Researcher: The target is an alpha/beta hydrolase from Flavobacteriaceae: MKENKPKHQQSLEIPKVILFTARLFEKISPELATQFAMKLFTTPIRYKIPKREFEMDRNSQQELLEIPAIQKKVMLYQYGTGDKKVLLVHGWGGRGTQLVKIADEFLKMGYQVFSFDAPAHGKAPGKTSNMTEFIAAILEIEKKYGPFEYAVGHS

The starting nanobody is: QVKLEESGGGSVQAGGSLRLSCAASGHISRRYVMGWFRQVPGKEREGVARITFNGAYPWYADSVRDRFTISQDNAKNTVYLQMNSLKLEDTAIYYCTLPPWGSGPRSSSDGVWGQGTQVTVSS

Structure prediction before any mutation:
Amino acid sequence: MKENKPKHQQSLEIPKVILFTARLFEKISPELATQFAMKLFTTPIRYKIPKREFEMDRNSQQELLEIPAIQKKVMLYQYGTGDKKVLLVHGWGGRGTQLVKIADEFLKMGYQVFSFDAPAHGKAPGKTSNMTEFIAAILEIEKKYGPFEYAVGHS
Amino acid sequence: QVKLEESGGGSVQAGGSLRLSCAASGHISRRYVMGWFRQVPGKEREGVARITFNGAYPWYADSVRDRFTISQDNAKNTVYLQMNSLKLEDTAIYYCTLPPWGSGPRSSSDGVWGQGTQVTVSS
Repeated sequence: MKENKPKHQQSLEIPKVILFTARLFEKISPELATQFAMKLFTTPIRYKIPKREFEMDRNSQQELLEIPAIQKKVMLYQYGTGDKKVLLVHGWGGRGTQLVKIADEFLKMGYQVFSFDAPAHGKAPGKTSNMTEFIAAILEIEKKYGPFEYAVGHS
Repeated sequence: QVKLEESGGGSVQAGGSLRLSCAASGHISRRYVMGWFRQVPGKEREGVARITFNGAYPWYADSVRDRFTISQDNAKNTVYLQMNSLKLEDTAIYYCTLPPWGSGPRSSSDGVWGQGTQVTVSS
């Protein structure tokens, strides 16, 4: 009956060191405070892969893919054997196996599943990213491996 | 670096069965997808069946669904194709493949291919 999942807390809880640093930069220069904040918002945290994602991680083909438009690499996943293709897009702070339950349903329907780790996420190199880079990765993947019957995104 | 060796082909009367084997040698990732193609002389190769290393959700061409079964033996790095209720139109050279990244089951592009094994079905 009891749920053991973490409470959905406000993601606005910021470590005191970061708060003090931002306030210090603001006293020195508003430009420094702005630059500091922009780095915080473009730096995703790389979480450990949850156990429920292990099957997809172990049984997908994976390779680094260059995305020329942004001169960065993503980790591309190909999962399953089906005729038709679907592209799954993880959310901020996620990884290419985040949508494993949706991936498994598409496998049951006879699809193969593509997904990726955006720059600075999962196994992809880099420290920062933004939504423009997610879009650039999607466009390159569509160009090289499309067409996809569906694209499914996590918000 | 990876080599594929097919075996089990031969002649059989319509309605009969054959079991093809494909042994892989060299380093094989637990992430490999393996499959079977076939080719009738004068026609393009067609995909027959495909399986992931863990055996989940194999793919079959419509022409062989419910008659052929693909399976694997992870300890031997071997993939099998059990062919039952064979028909004259199943006569072909059967190839085992490690297909390239991003390919579909009908794509006969690059990748690792075995030498092929002949299957002949007679009336």

Modeller: All structures and mutation effects here are computed predictions, not measurements.

Researcher: The first step is Gly102→Ala in CDR3, numbering sequentially along each chain. The glycine's backbone hydrogen-bonds to target Gln78. Is the mutant predicted to stick better?

Modeller: No, predicted binding is far worse, with no reliable pose, so glycine stays. The loop may lack room for a methyl group, or need a backbone shape that favors glycine.

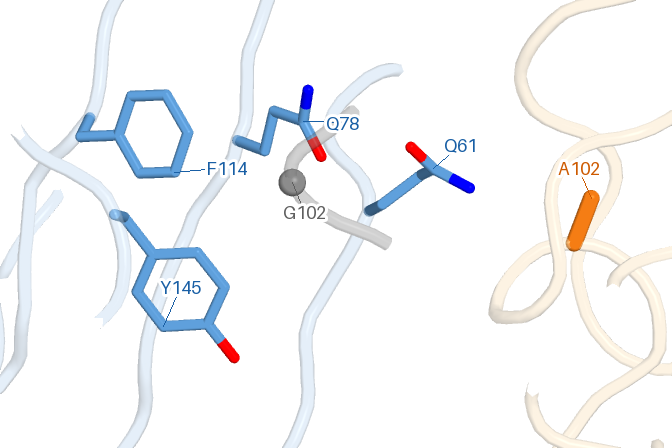
Gly102→Ala overlaid on the earlier pose, with the old residue gray, the new one orange, and target Gln61, Gln78, Phe114 and Tyr145 blue. The close-ups each come from a single predicted structure, whose polar contacts are dashed; the description keeps to bonds found in a majority of the models.

Researcher: Nearby, binder Gly104 grazes target Gln112. What does Gly104→Thr do to predicted affinity?

Modeller: It raises predicted affinity, and this variant becomes the incumbent. Threonine lightly touches target Asp83 as well as Gln112. Such faint contacts explain little, though replacing glycine may steady the loop.

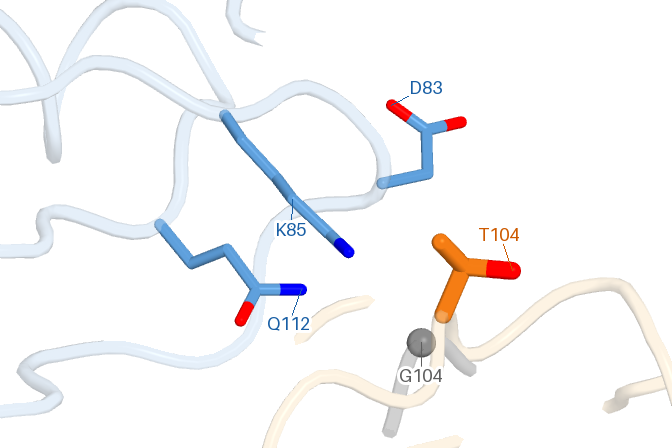
Gly104→Thr with target Asp83, Lys85 and Gln112.

Researcher: Tyr32 in CDR1 only brushes target Gln61. Any predicted benefit from Tyr32→Asn?

Modeller: None. It is a large predicted liability, leaving no dependable pose, and is dropped. The slight target contact cannot explain that; perhaps the ring supports the binder's own loops.

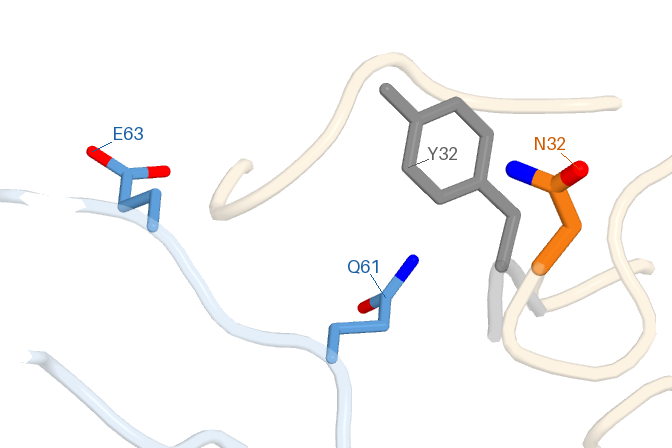
Tyr32→Asn with target Gln61 and Glu63.

Researcher: Next is Arg31→His/Trp101→Arg/Thr104→His. Arg31 hydrogen-bonds to the target backbone at Asp57 and Ser60. Trp101 lies against target Gln61 through Glu63, Leu76 through Gln78, and Tyr145, while Thr104 grazes Asp83 and Gln112. Is this predicted to strengthen or weaken binding?

Modeller: It is predicted to weaken binding greatly, so the incumbent stands. No convincing complex forms. Losing tryptophan's broad ring against the target's strands is a plausible cause, but the mutations cannot be separated.

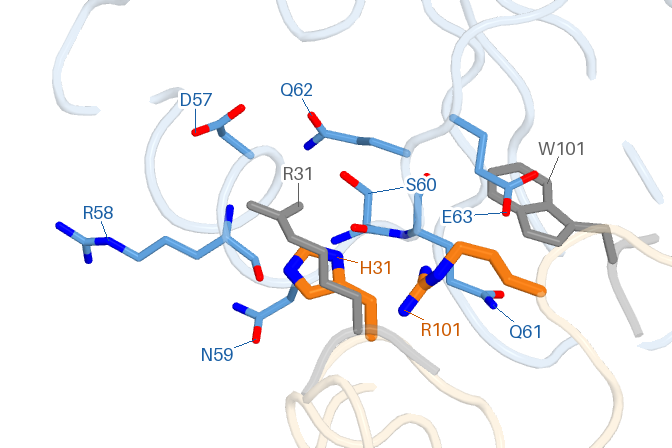
Trp101→Arg and Arg31→His overlaid on the earlier pose, with target Asp57 through Glu63.

Researcher: In CDR2, Arg50 rests against target Thr81 and Ile51 just reaches it, while CDR3's Thr104 has the same light contacts. Does Arg50→Glu/Ile51→Ala/Thr104→Arg give better predicted affinity than the incumbent has?

Modeller: No, far poorer predicted affinity, and the set is discarded. The binder has no trustworthy placement. Charge reversal, lost internal packing or extra bulk at 104 could each contribute.

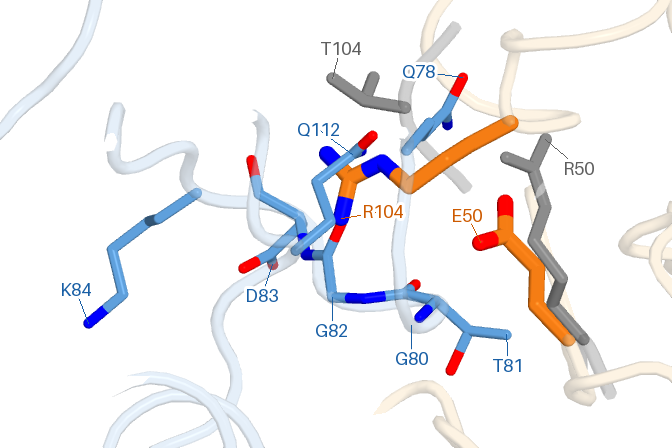
Thr104→Arg and Arg50→Glu overlaid on the earlier pose, with target Gln78, Gly80 through Lys84, and Gln112.

Researcher: Ala56 in CDR2 has no consistent target contact. Is Ala56→Val expected to make the binder stick better?

Modeller: Yes, it improves predicted binding and is carried forward. Valine makes no consistent contact either, but binder Trp101 now also meets target Phe114. The effect seems indirect, perhaps through the shape of CDR2.

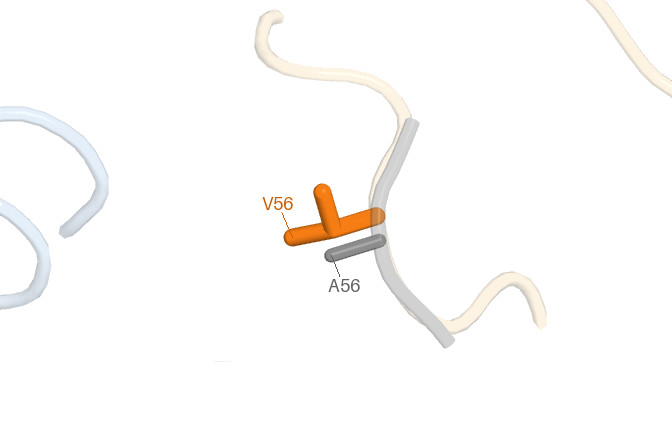
Ala56→Val, with no target residue close enough to draw.

Researcher: Ser108 in CDR3 also lacks a lasting target contact. What does Ser108→Asp do to modelled affinity?

Modeller: It sharply reduces modelled affinity, so serine stays. The pose becomes uncertain, and the contacts offer no explanation. An added negative charge might disturb the loop's conformation.

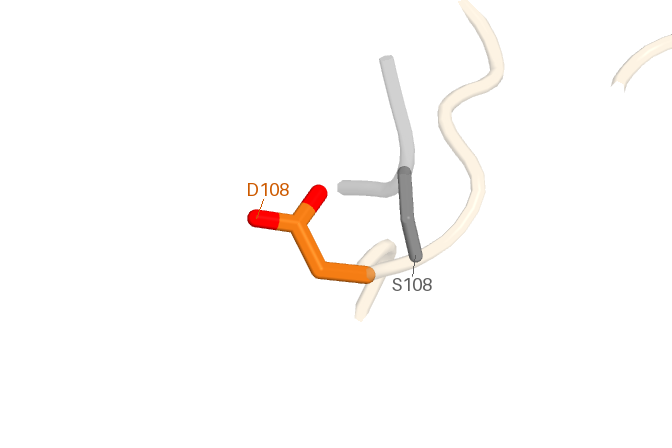
Ser108→Asp, with no target residue within drawing range.

Researcher: Binder Trp59, in CDR2, leans on target Asp83. Any predicted gain from Trp59→Lys?

Modeller: None. It carries a heavy predicted cost, yields no credible pose and is rejected. Lysine could in principle pair with aspartate, but the flat ring probably gives support that a flexible, charged chain cannot.

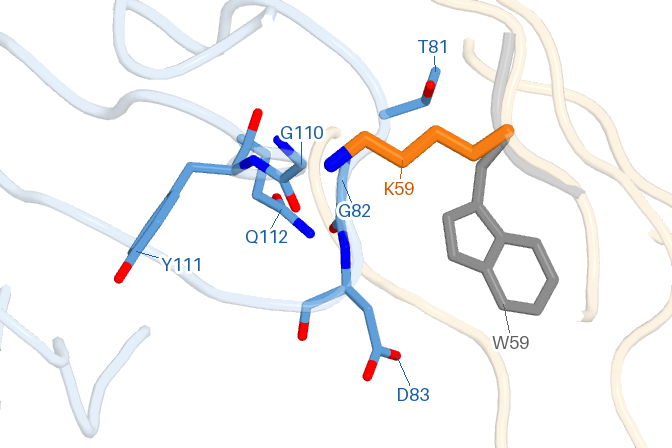
Trp59→Lys overlaid on the earlier pose, with target Thr81 through Asp83 and Gly110 through Gln112.

Researcher: Binder Tyr32 and Ile51 skim target Gln61 and Thr81 respectively, and Phe53 sits against target Asn59. Is Tyr32→Leu/Ile51→Arg/Phe53→Pro predicted to strengthen or weaken binding?

Modeller: It is predicted to weaken it, and the incumbent remains. Leu32 has no stable contact, Arg51 still skims Thr81, and Pro53 hardly reaches Asn59, although binder Asn54 gains a backbone hydrogen bond there. Losing two aromatic rings may matter, but no single mutation can be blamed.

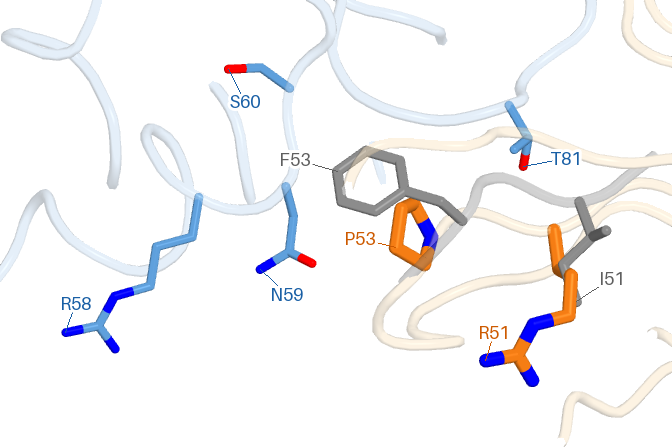
Phe53→Pro and Ile51→Arg with target Arg58, Asn59, Ser60 and Thr81.

Researcher: Pro105 in CDR3 nestles against the target loop at Gly82 and Asp83. Does Pro105→Arg beat the incumbent's predicted affinity?

Modeller: No, predicted affinity is much poorer, with no well-defined docking, so proline is kept. Its compact, rigid ring likely suits this loop better than a long side chain, even one opposite in charge to Asp83.

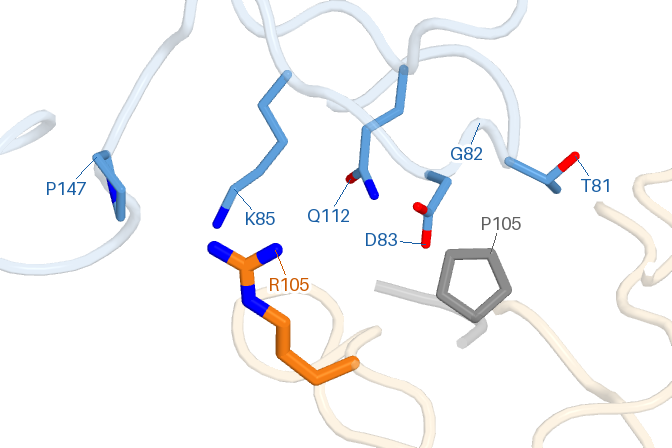
Pro105→Arg overlaid on the earlier pose, with target Thr81 through Asp83, Lys85, Gln112 and Pro147.

Researcher: Tyr57 in CDR2 contacts target Leu107 and Lys108, and its backbone hydrogen-bonds to target Thr81. Is Tyr57→Val predicted to tighten binding?

Modeller: No, it makes predicted binding worse and is not kept. Valine retains the backbone bond and the Leu107 contact but loses Lys108, while binder Val56 gains contact with target Asn59. Tyrosine's longer reach toward the helix probably helps.

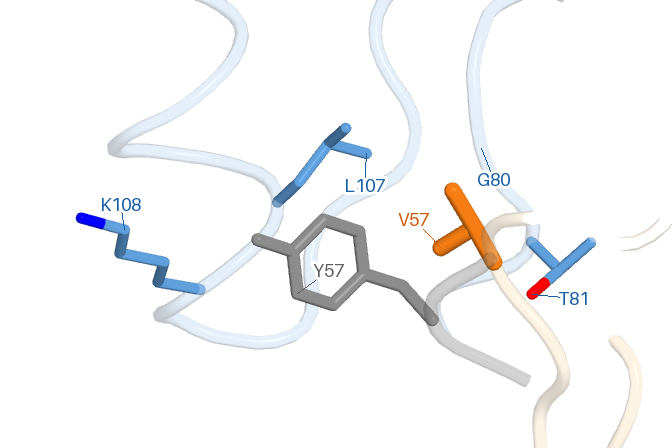
Tyr57→Val with target Gly80, Thr81, Leu107 and Lys108.

Researcher: The backbone of binder Gly102 now hydrogen-bonds to target Gln78 and Lys85. What does Gly102→Tyr do to computed affinity?

Modeller: Computed affinity falls steeply and no reliable pose emerges, so glycine stays again. With both alanine and tyrosine faring badly, this position seems to tolerate little beyond a bare backbone.

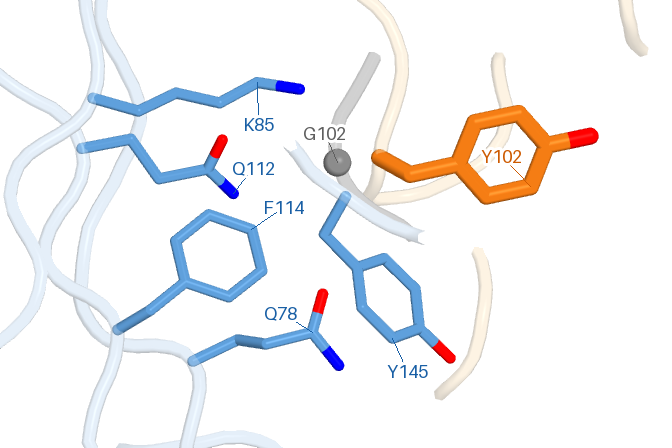
Gly102→Tyr with target Gln78, Lys85, Gln112, Phe114 and Tyr145.

Researcher: Val33 in CDR1 presses against target Gln61, while CDR3's Ser107 and Ser109 have no regular target contacts. Any predicted benefit from Val33→Asn/Ser107→Thr/Ser109→Thr?

Modeller: Yes, a predicted benefit, and all three enter the incumbent. Asn33 hydrogen-bonds to Gln61, while neither threonine steadily touches the target. Binder Phe53 gains contact with Gln61, Asn54 bonds to the backbone of target Arg58, and Tyr57 bonds to target Tyr79. Target Thr81 loses its packing with Arg50 and its bond to Tyr57's backbone. Pairing two amides plausibly helps, but Asn33's share is not isolated.

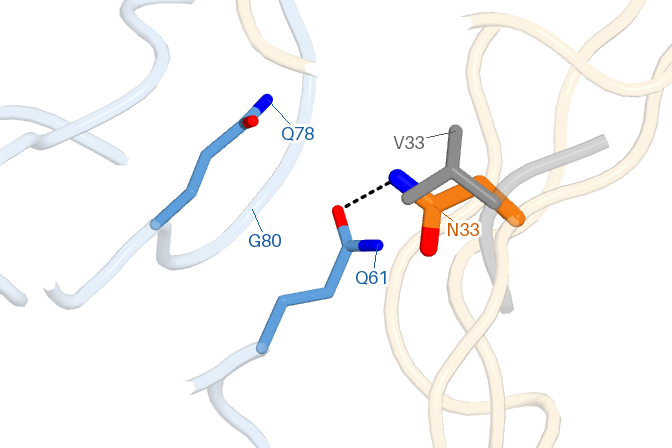
Val33→Asn with target Gln61, Gln78 and Gly80.

Researcher: Binder Asn33 has that bond, Pro58 in CDR2 has no persistent contact, and Thr104 now rests on target Asp83. Is Asn33→Ala/Pro58→Thr/Thr104→Ile predicted to strengthen or weaken binding?

Modeller: It is predicted to weaken it severely and is set aside. The pose shifts. Ala33 loses the bond, Thr58 grazes target Thr81, and Ile104 brushes Thr81, Gly82 and Gln112. Binder Arg50 and Trp59 gain contacts on the Thr81 loop, but Arg31 loses its bonds to target Asp57 and Gln61, and Phe53 leaves target Asn59. Together, the mutations may loosen CDR1's anchoring.

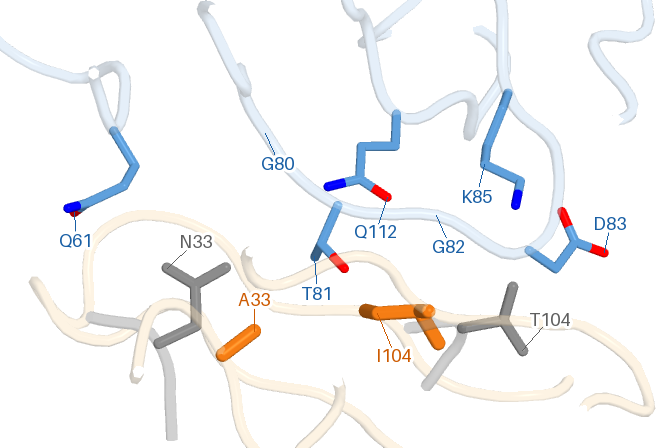
Thr104→Ile and Asn33→Ala with target Gln61, Gly80 through Asp83, Lys85 and Gln112.

Researcher: Binder Arg50 now only just meets target Thr81. Does Arg50→His give better predicted affinity than the incumbent has?

Modeller: No, far poorer predicted affinity, so arginine stays. Histidine makes no consistent contact. Binder Phe53 loses target Gln61, Trp101 loses target Phe114, and Arg106 loses its backbone bond to target Asp83. Binder Asn33 picks up Thr81, and Arg31 nears the like charge of target Lys123. Arg50 may therefore help arrange the surrounding loops.

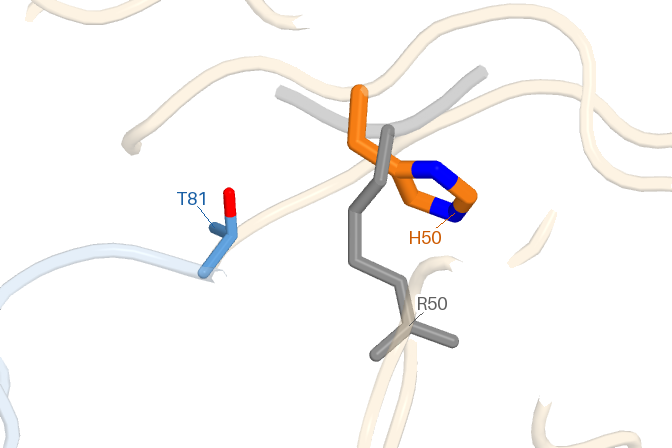
Arg50→His with target Thr81.

Researcher: Which design comes out best overall?

Modeller: The one carrying Val33→Asn/Ala56→Val/Gly104→Thr/Ser107→Thr/Ser109→Thr. It is predicted to bind far better than the start, with a confidently modelled interface: QVKLEESGGGSVQAGGSLRLSCAASGHISRRYNMGWFRQVPGKEREGVARITFNGVYPWYADSVRDRFTISQDNAKNTVYLQMNSLKLEDTAIYYCTLPPWGSTPRTSTDGVWGQGTQVTVSS

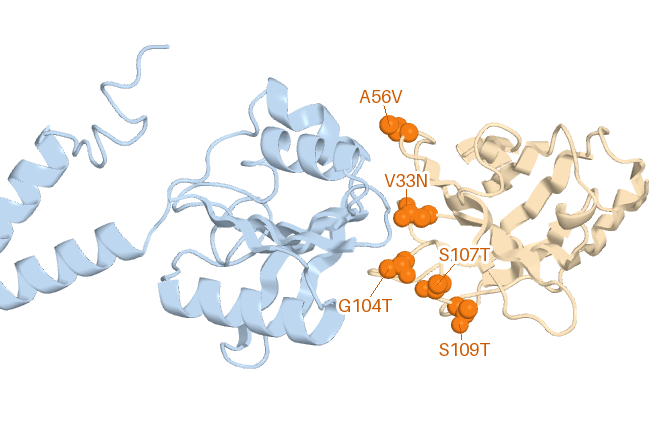
The final complex, with the target pale blue, the binder pale orange and side chains that differ from the start as orange spheres.

Researcher: What does this target want from a binder?

Modeller: The predictions favor a broad aromatic, Trp101, across the target strands bearing Gln61 and Gln78, followed by Gly102, whose backbone bonds to target Gln78 and Lys85. Compact Thr104 and Pro105 fit against the target's Asp83 loop, and binder Arg106 forms a salt bridge with that aspartate.

Along target Asp57 through Gln61, they favor hydrogen-bonding side chains at binder Arg31, Asn33 and Asn54, beside the ring of Phe53. Binder Tyr57 bonds to target Tyr79 and reaches Leu107. Valine at binder position 56 seems to help indirectly.

They argue against adding a side chain at 102, shortening Tyr57, or trading Trp59 or Pro105 for a positive charge, despite the target's nearby aspartate. They also favor keeping binder Tyr32 and Arg50 and avoiding aspartate at 108, even though those positions touch the target little or not at all.